Biochemist: The target is a 3-hydroxyacyl-CoA dehydrogenase NAD binding domain-containing protein from leotiomyceta.

Target sequence: MSMIKTVGIVGTGVIGASWTGLFLARGLRVVVSDPASGSGQKLDKYLKTIWPDLKKIGLAPGASLDNYQFVGASLKDHYSKVDFVQEVSLTVSIF

Starting nanobody: QVQLVESGGGLVQPGGSLRLSCAASGSISSLNVRGWYRQAPGKQRELVAHIAGGLPPDYADSVKGRFTISRDNAKNTVYLQMNSLKPEDTAVYYCNEQSIYDILLSTLGLKAYGSWGQGTQVTVSS

Predicted structure:
């Protein structure tokens, strides 16, 4: 029995994409949204680029790139399957 | 371990331009994020820009539209093109390399981790 299985992430800049990769490496499912055009394609390429290095560090059981889903501009229609939501907004990129 | 060397700082008038460079030596991982931070006297060090993989760069709101971060992977060098400079851009500029793990920790606690260059002074004054 698992407590948290699916994480929702809003935003696919450097921070959001990094969190997506880290959560996938820990065996979680990730549902990701970003309203910016082309963000899903850029996220996919980034995750594929970093995955070999994440494997070298070590993956949790069941970890796979197949465990994420980019759902477009909003998580609105997906909240029922998400255990926890992390919003990475434009204001986070000011840090 | 990565060594970072900044260059390109100097004194310019308001409205002027500078280009900062940050050459890295040592091991490179796809898990690393390159960036620029700055620190004005009496202020905390703040993020200016990040770049990683093919992702869109992140910029502080105060520099959007005026500064551009870019990289040359063949030279292992990251650049910060600074246009339309203002007196409030006066600071020591530091380049930085962090893992995505360090980025997660920084976001949660605002603590800057990773490797840092020595800093280069940028002064914008009439």
């Amino acid at each position: 029995m698992s407590m948290i299985k699916t994480v929702g992430i809003v935003g696919t800049g450097v921070i959001g994409a990094s969190w997506t990769g880290l959560f996938l490496a820990r065996g979680l499912r990730v549902v990701v949204s970003d309203p910016a055009s082309g963000s899903g394609q850029k996220l996919d390429k980034y995750l594929k680029t970093i995955w070999p290095d994440l494997k070298k560090i070590g993956l949790a059981p069941g970890a796979s790139l197949d465990n994420y889903q980019f759902v477009g501009a909003s998580l609105k229609d997906h909240y029922s399957k998400v255990d926890f939501v992390q919003e990475v907004s434009l204001t986070v990129s000011i840090f | 371990q990565v060594q970072l060397v900044e260059s390109g700082g100097g004194l310019v008038q308001p409205g002027g331009s500078l280009r900062l460079s940050c050459a890295a030596s040592g091991s490179i991982s796809s898990l690393n994020v390159r960036g620029w931070y700055r620190q004005a006297p009496g202020k905390q060090r703040e993020l200016v820009a990040h770049i990683a993989g093919g992702l869109p760069p992140d910029y502080a709101d105060s520099v959007k539209g005026r500064f551009t971060i870019s990289r040359d992977n063949a030279k292992n060098t990251v650049y910060l093109q600074m246009n339309s400079l203002k007196p409030e851009d006066t600071a020591v500029y530091y380049c930085n390399e962090q893992s995505i793990y360090d980025i997660l920790l920084s976001t949660l606690g605002l603590k800057a981790y990773g490797s840092w260059g020595q800093g280069t002074q940028v002064t914008v004054s009439s």

Structural biologist: The structures and effects discussed here come from a structural model, so they are plausible predictions that no measurement has verified.

Biochemist: With residues numbered sequentially along each chain, what does L55P do in the nanobody's CDR2?

Structural biologist: It is predicted to be very harmful. L55 rests against V14, A17 and Y46 of the target, and with proline the model finds no reliable binding arrangement. Proline has less reach and constrains the backbone, and either could spoil the fit. The starting design remains the incumbent.

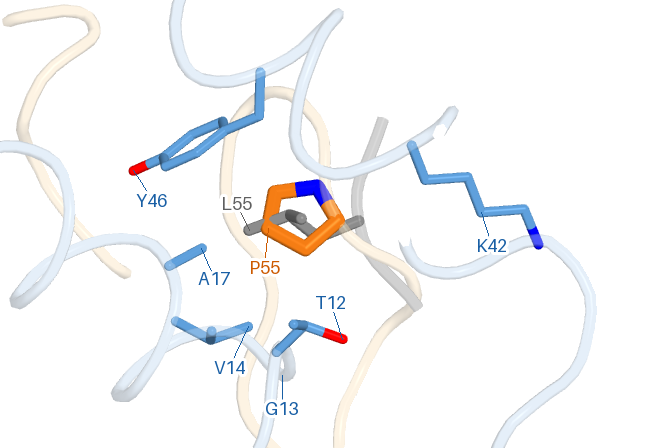
L55P near target V14, A17 and Y46, with the old side chain in gray, the new one in orange and target residues in blue. Only one of the repeated predictions is pictured each time, with dashes for its possible hydrogen bonds; the text follows the consensus of the predictions, so the two can differ.

Biochemist: What about G53L, in the same loop?

Structural biologist: That variant ranks higher and becomes the incumbent. The glycine only grazes target Y46, and the leucine grazes Y46 and T49. Elsewhere, binder D58 gains contact with target G13. Leucine may add a little nonpolar cover at the edge of the interface or shift the loop, but such light contacts don't settle the reason.

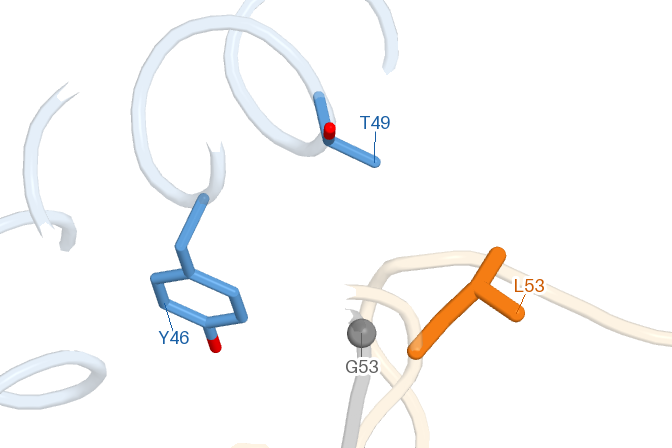
G53L beside target Y46 and T49.

Biochemist: With G53L carried forward, how does L110R in CDR3 fare?

Structural biologist: It is predicted to be harmless, with no gain, so the incumbent stays. Neither leucine nor arginine keeps a lasting contact with the target, which probably explains why a charge can replace a hydrophobic side chain here.

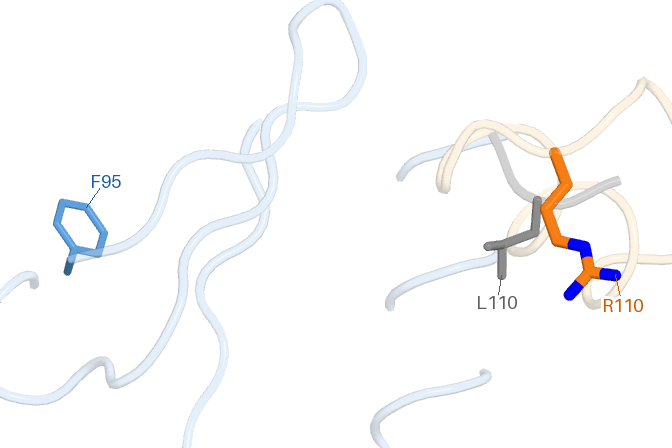
L110R, shown with target F95.

Biochemist: And K111P, next door?

Structural biologist: The ranking is about the same, and the mutation is not kept. The position makes no consistent target contact before or after. This stretch of CDR3 seems to tolerate both the lost charge and a stiffer backbone.

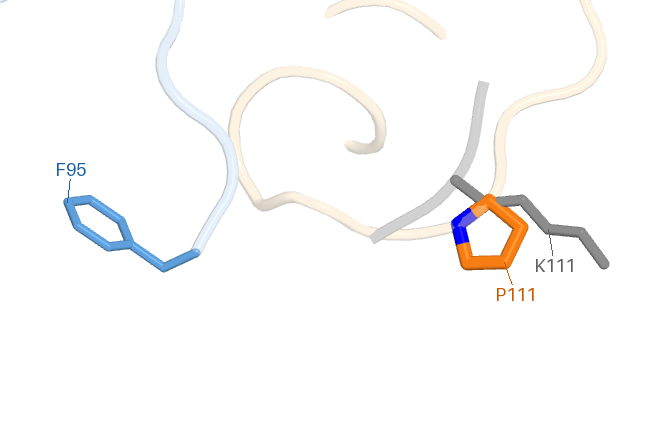
The K111P site and target F95.

Biochemist: Does L108M, also in CDR3, change anything?

Structural biologist: It is predicted to be neutral, leaving the incumbent in place. L108 lies against target W19, while the more flexible methionine has no stable partner on the target. That particular contact with the tryptophan appears to be dispensable.

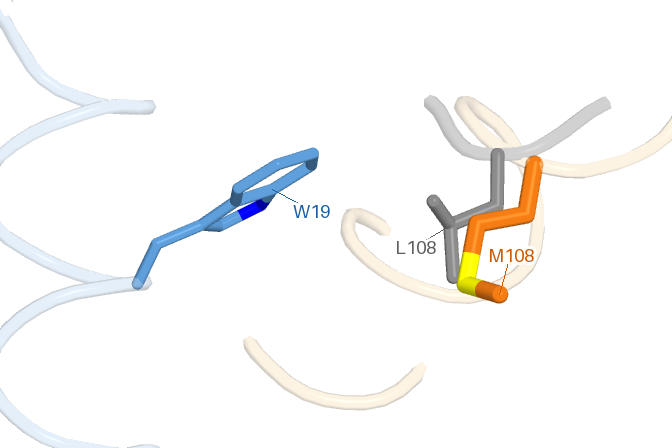
L108M with target W19.

Biochemist: What happens when A112F puts an aromatic ring into that loop?

Structural biologist: The variant ranks about level with the incumbent and is set aside. The alanine touches target F95, but the phenylalanine settles on nothing in the target. A larger side chain need not make more contact, and the alanine's contribution seems small.

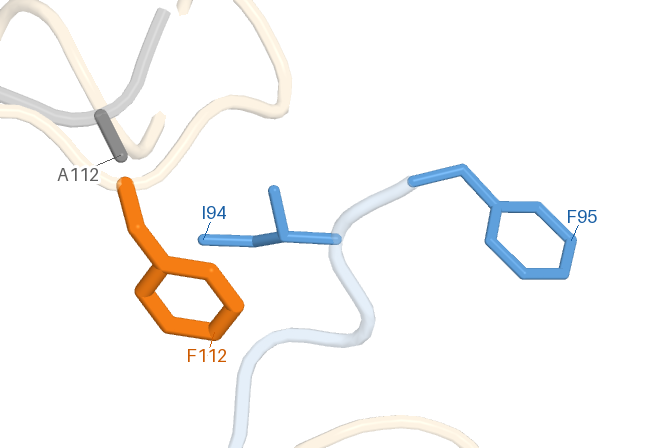
A112F alongside target I94 and F95.

Biochemist: Back in CDR2, how does L55F compare?

Structural biologist: It ranks far lower. In place of leucine's fit against target V14, A17 and Y46, there is no complex the model can predict with confidence. Phenylalanine is hydrophobic too, so taken with the proline result, this suggests the site depends on leucine's size and shape.

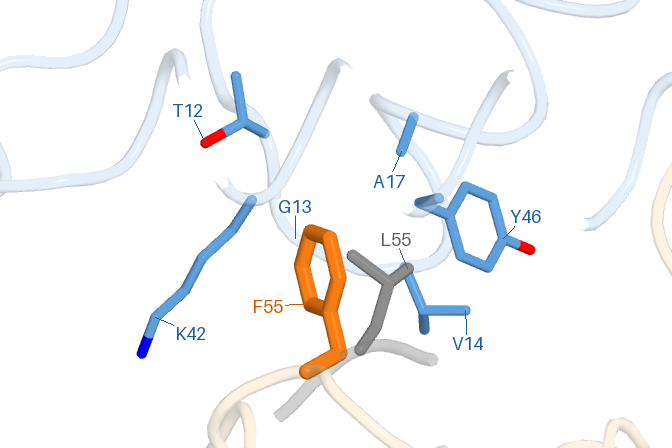
L55F among target V14, A17, K42 and Y46.

Biochemist: What does S30R do in CDR1?

Structural biologist: This mutation is predicted to be harmful. S30 sits against target T49 and I50 and hydrogen-bonds to target D53. Arginine forms a salt bridge with that aspartate and a hydrogen bond to the T49 backbone, but leaves I50. Binder T107 also gains target I15, while binder L31 loses target I57. An exposed salt bridge competes with water, and it may not repay the loss of serine's close fit.

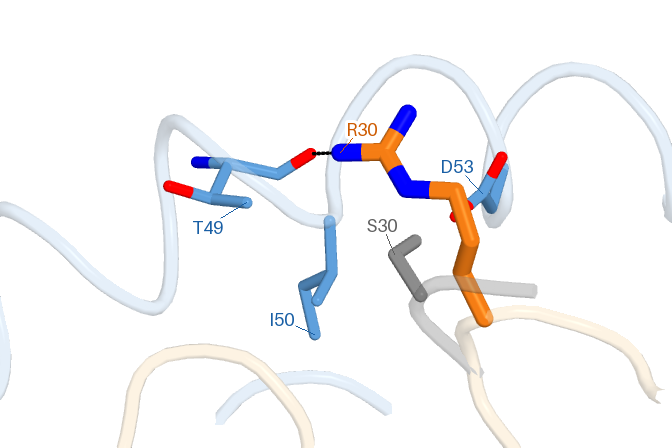
S30R facing target T49, I50 and D53.

Biochemist: How about T107A in CDR3?

Structural biologist: It ranks much lower than the incumbent. T107 leans on target W19, and the alanine variant has no dependable placement on the target. Threonine's branched side chain may supply packing that alanine cannot, or its hydroxyl may support the loop's shape.

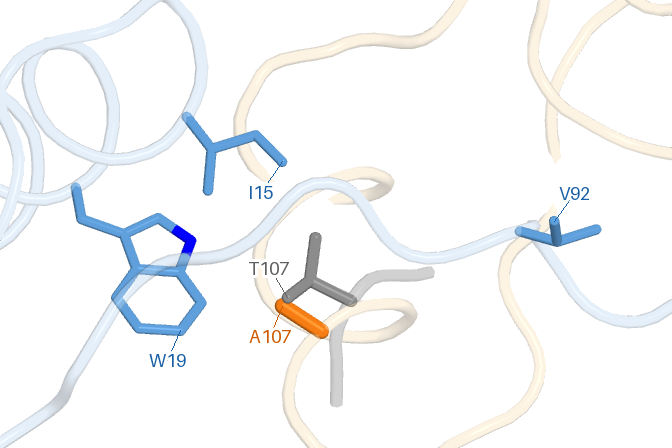
T107A with target I15, W19 and V92.

Biochemist: And I103P, earlier in the loop?

Structural biologist: The prediction is that it is severely harmful. I103 only brushes target V14, I15 and S18, yet proline leaves the docking uncertain. Those faint contacts hardly explain so large a drop. More likely, proline, which lacks a backbone NH, distorts the segment that presents the neighboring side chains.

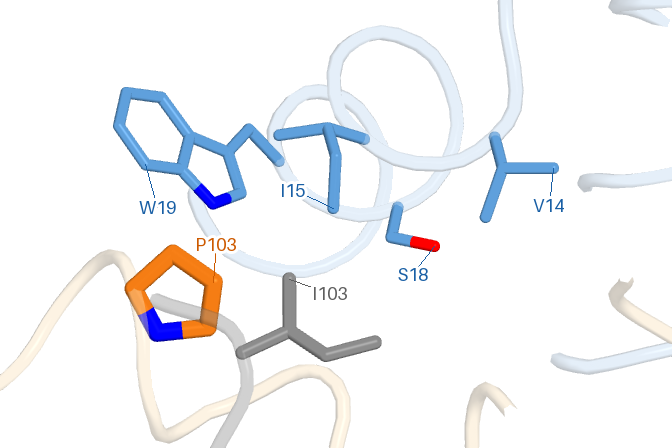
I103P near target V14, I15, S18 and W19.

Biochemist: What is the outcome for Y101M in CDR3?

Structural biologist: That variant falls far lower in the ranking. Y101 covers target L22 and I57, and with methionine no convincing complex emerges. A broad, rigid ring probably suits these aliphatic side chains better than a narrow, flexible chain does.

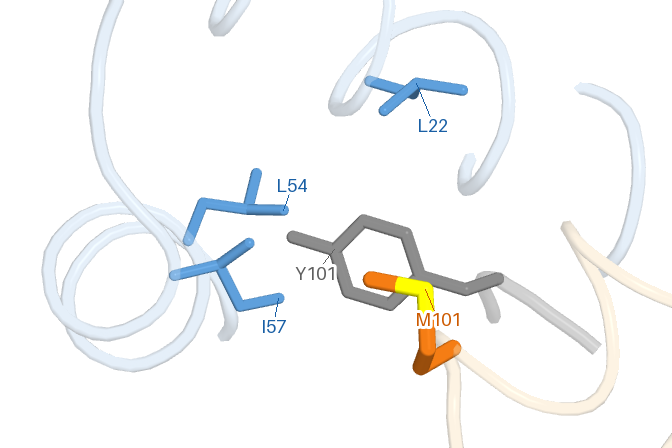
Y101M beside target L22, L54 and I57.

Biochemist: And methionine one position earlier, I100M?

Structural biologist: It is predicted to be strongly harmful. I100 nestles against target S18 and L22, and methionine keeps both and adds G21. However, binder S30 loses target I50, and binder Y101 loses target I57. The longer, unbranched chain may seat the nanobody differently, making a local gain at the expense of contacts elsewhere.

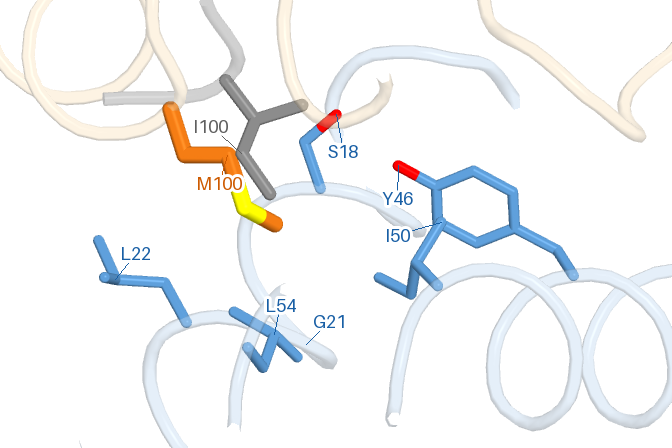
I100M with target S18, G21 and L22.

Biochemist: Returning to CDR1, what does S30Y give?

Structural biologist: A variant that ranks lower. Tyrosine retains serine's contacts with target T49 and I50 but loses the hydrogen bond to target D53. Since arginine also does worse despite reaching that aspartate, I infer that the site prefers a small side chain that bonds at short range.

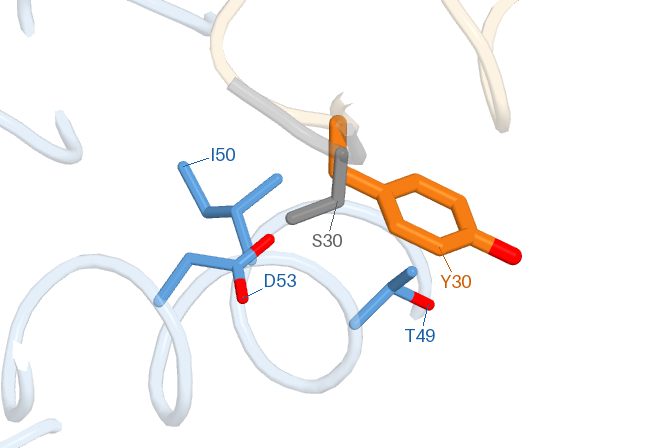
S30Y against target T49, I50 and D53.

Biochemist: How does I103L in CDR3 compare with the incumbent?

Structural biologist: It is predicted to be helpful, and it joins G53L in the new incumbent. Where isoleucine skims target V14, I15 and S18, leucine makes proper contact with I15. Binder framework residue R45 also gains a backbone-to-backbone hydrogen bond with target I94, although binder L31 loses target I57. Leucine branches farther from the backbone, which may help it reach the hydrophobic surface of I15.

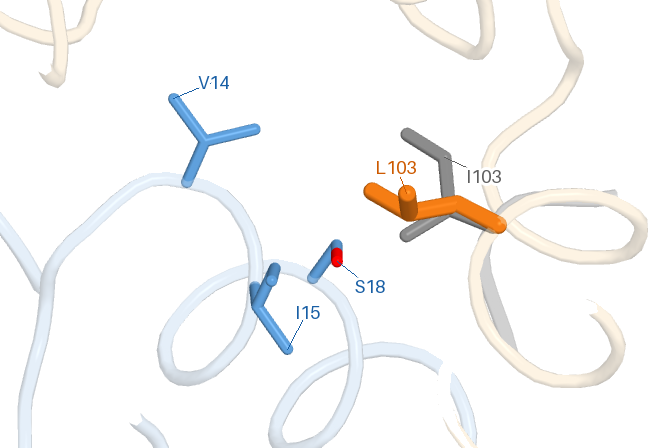
I103L next to target V14, I15 and S18.

Biochemist: On that background, what does I51D do in CDR2?

Structural biologist: It ranks lower, so the incumbent holds. I51 has only a glancing contact with target V14, and aspartate has no steady contact at all. The adjacent binder H50 also loses target L90. This isoleucine usually points into a nanobody's core, so a charge here may disturb the support for CDR2.

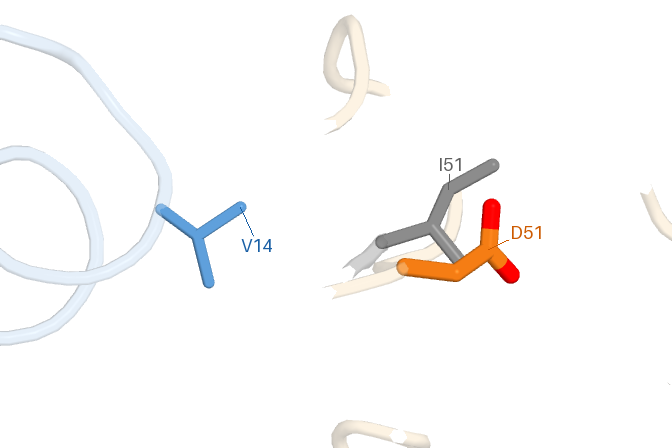
I51D, shown with target V14.

Biochemist: What about I100L, an isomer swap in CDR3?

Structural biologist: The mutation is predicted to be very harmful. Leucine keeps isoleucine's contact with target S18 but loses L22. Binder S30, L31 and Q44 also part from target I50, L54 and F95, respectively. Both replacements at this position cost contacts elsewhere, suggesting that isoleucine's branch close to the backbone helps seat the whole interface.

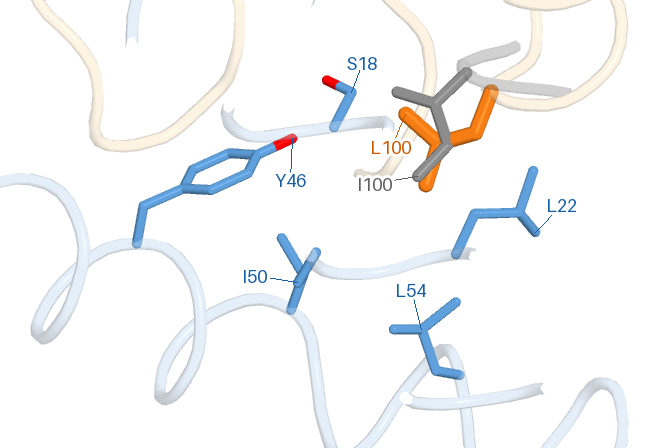
I100L with target S18, L22, I50 and L54.

Biochemist: How does L31Y fare in CDR1?

Structural biologist: Far lower is where it ranks. L31 tucks against I50, D53 and L54 on a target helix, and with tyrosine the model cannot place the nanobody reliably. The ring may be too bulky for that space, or its hydroxyl may be hard to accommodate.

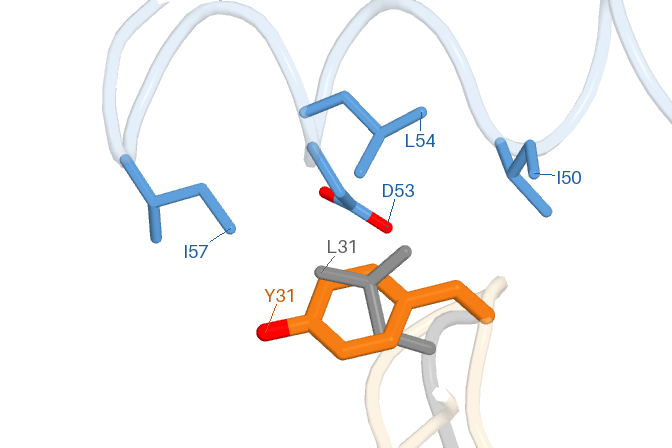
L31Y near target I50, D53, L54 and I57.

Biochemist: And L53N, in the nanobody's CDR2?

Structural biologist: It is predicted to be harmful and is not kept. Leucine lightly touches target Y46, and asparagine lightly touches Y46 and T49, so the contacts don't explain the difference. Leucine outranks both glycine and asparagine here, which hints at a preference for a nonpolar side chain.

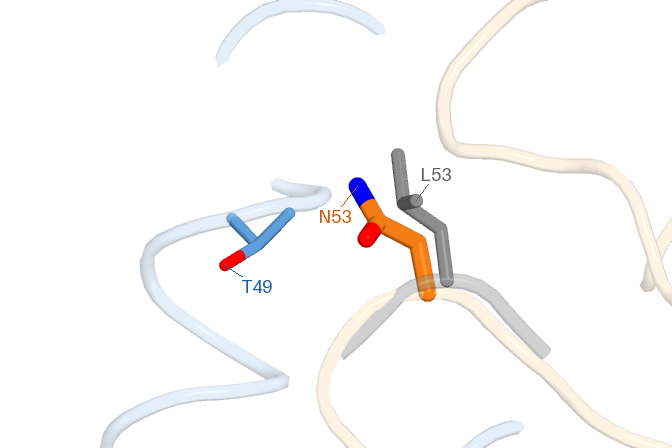
L53N beside target T49.

Biochemist: Which design is best overall?

Structural biologist: The one carrying G53L and I103L. It ranks far higher than the starting nanobody, although its predicted interface is only moderately confident.

Final sequence: QVQLVESGGGLVQPGGSLRLSCAASGSISSLNVRGWYRQAPGKQRELVAHIALGLPPDYADSVKGRFTISRDNAKNTVYLQMNSLKPEDTAVYYCNEQSIYDLLLSTLGLKAYGSWGQGTQVTVSS

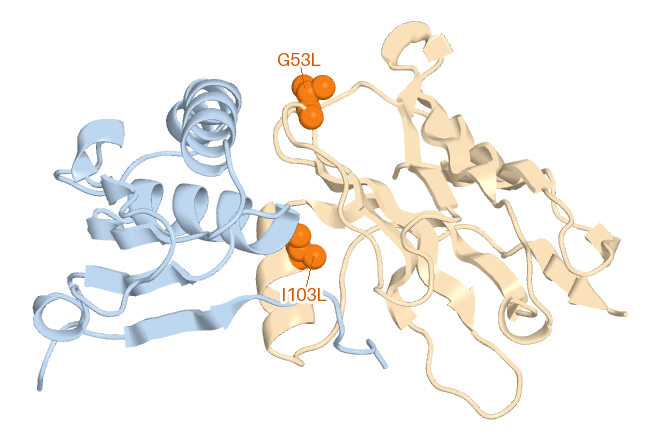
The whole final complex, with the target in pale blue, the binder in pale orange and the side chains changed by G53L and I103L as orange spheres.

Biochemist: So what does this target want from a binder?

Structural biologist: The predictions favor closely fitted, mostly hydrophobic side chains against its helices. In CDR3, that means isoleucine at 100 against target S18 and L22, tyrosine at 101 over L22 and I57, leucine at 103 on I15, and threonine at 107 against I15 and W19. Binder L104 also covers target W19 and L22, though no variant tests it.

In CDR1, they favor a small hydrogen-bonding serine at 30 for target D53, and leucine at 31 against target I50 and L54. In CDR2, they favor leucine at 55 against target V14, A17 and Y46, with a peripheral leucine at 53 and isoleucine retained at 51. The modelled interface also extends to the binder's framework, where Y37, Q44, R45 and L47 meet the target loop bearing L90, I94 and F95, but those positions are untested.

Binder positions 108, 110, 111 and 112 each tolerate the mutation tried, without benefit. The changes to avoid are proline at 55 or 103, large side chains at 30, aromatic rings at 31 or 55, aspartate at 51, asparagine at 53 and trimming 107 to alanine. Even swapping one hydrophobic residue for another is strongly disfavored at 100 and 101, where the predictions appear to reward shape as well as chemistry.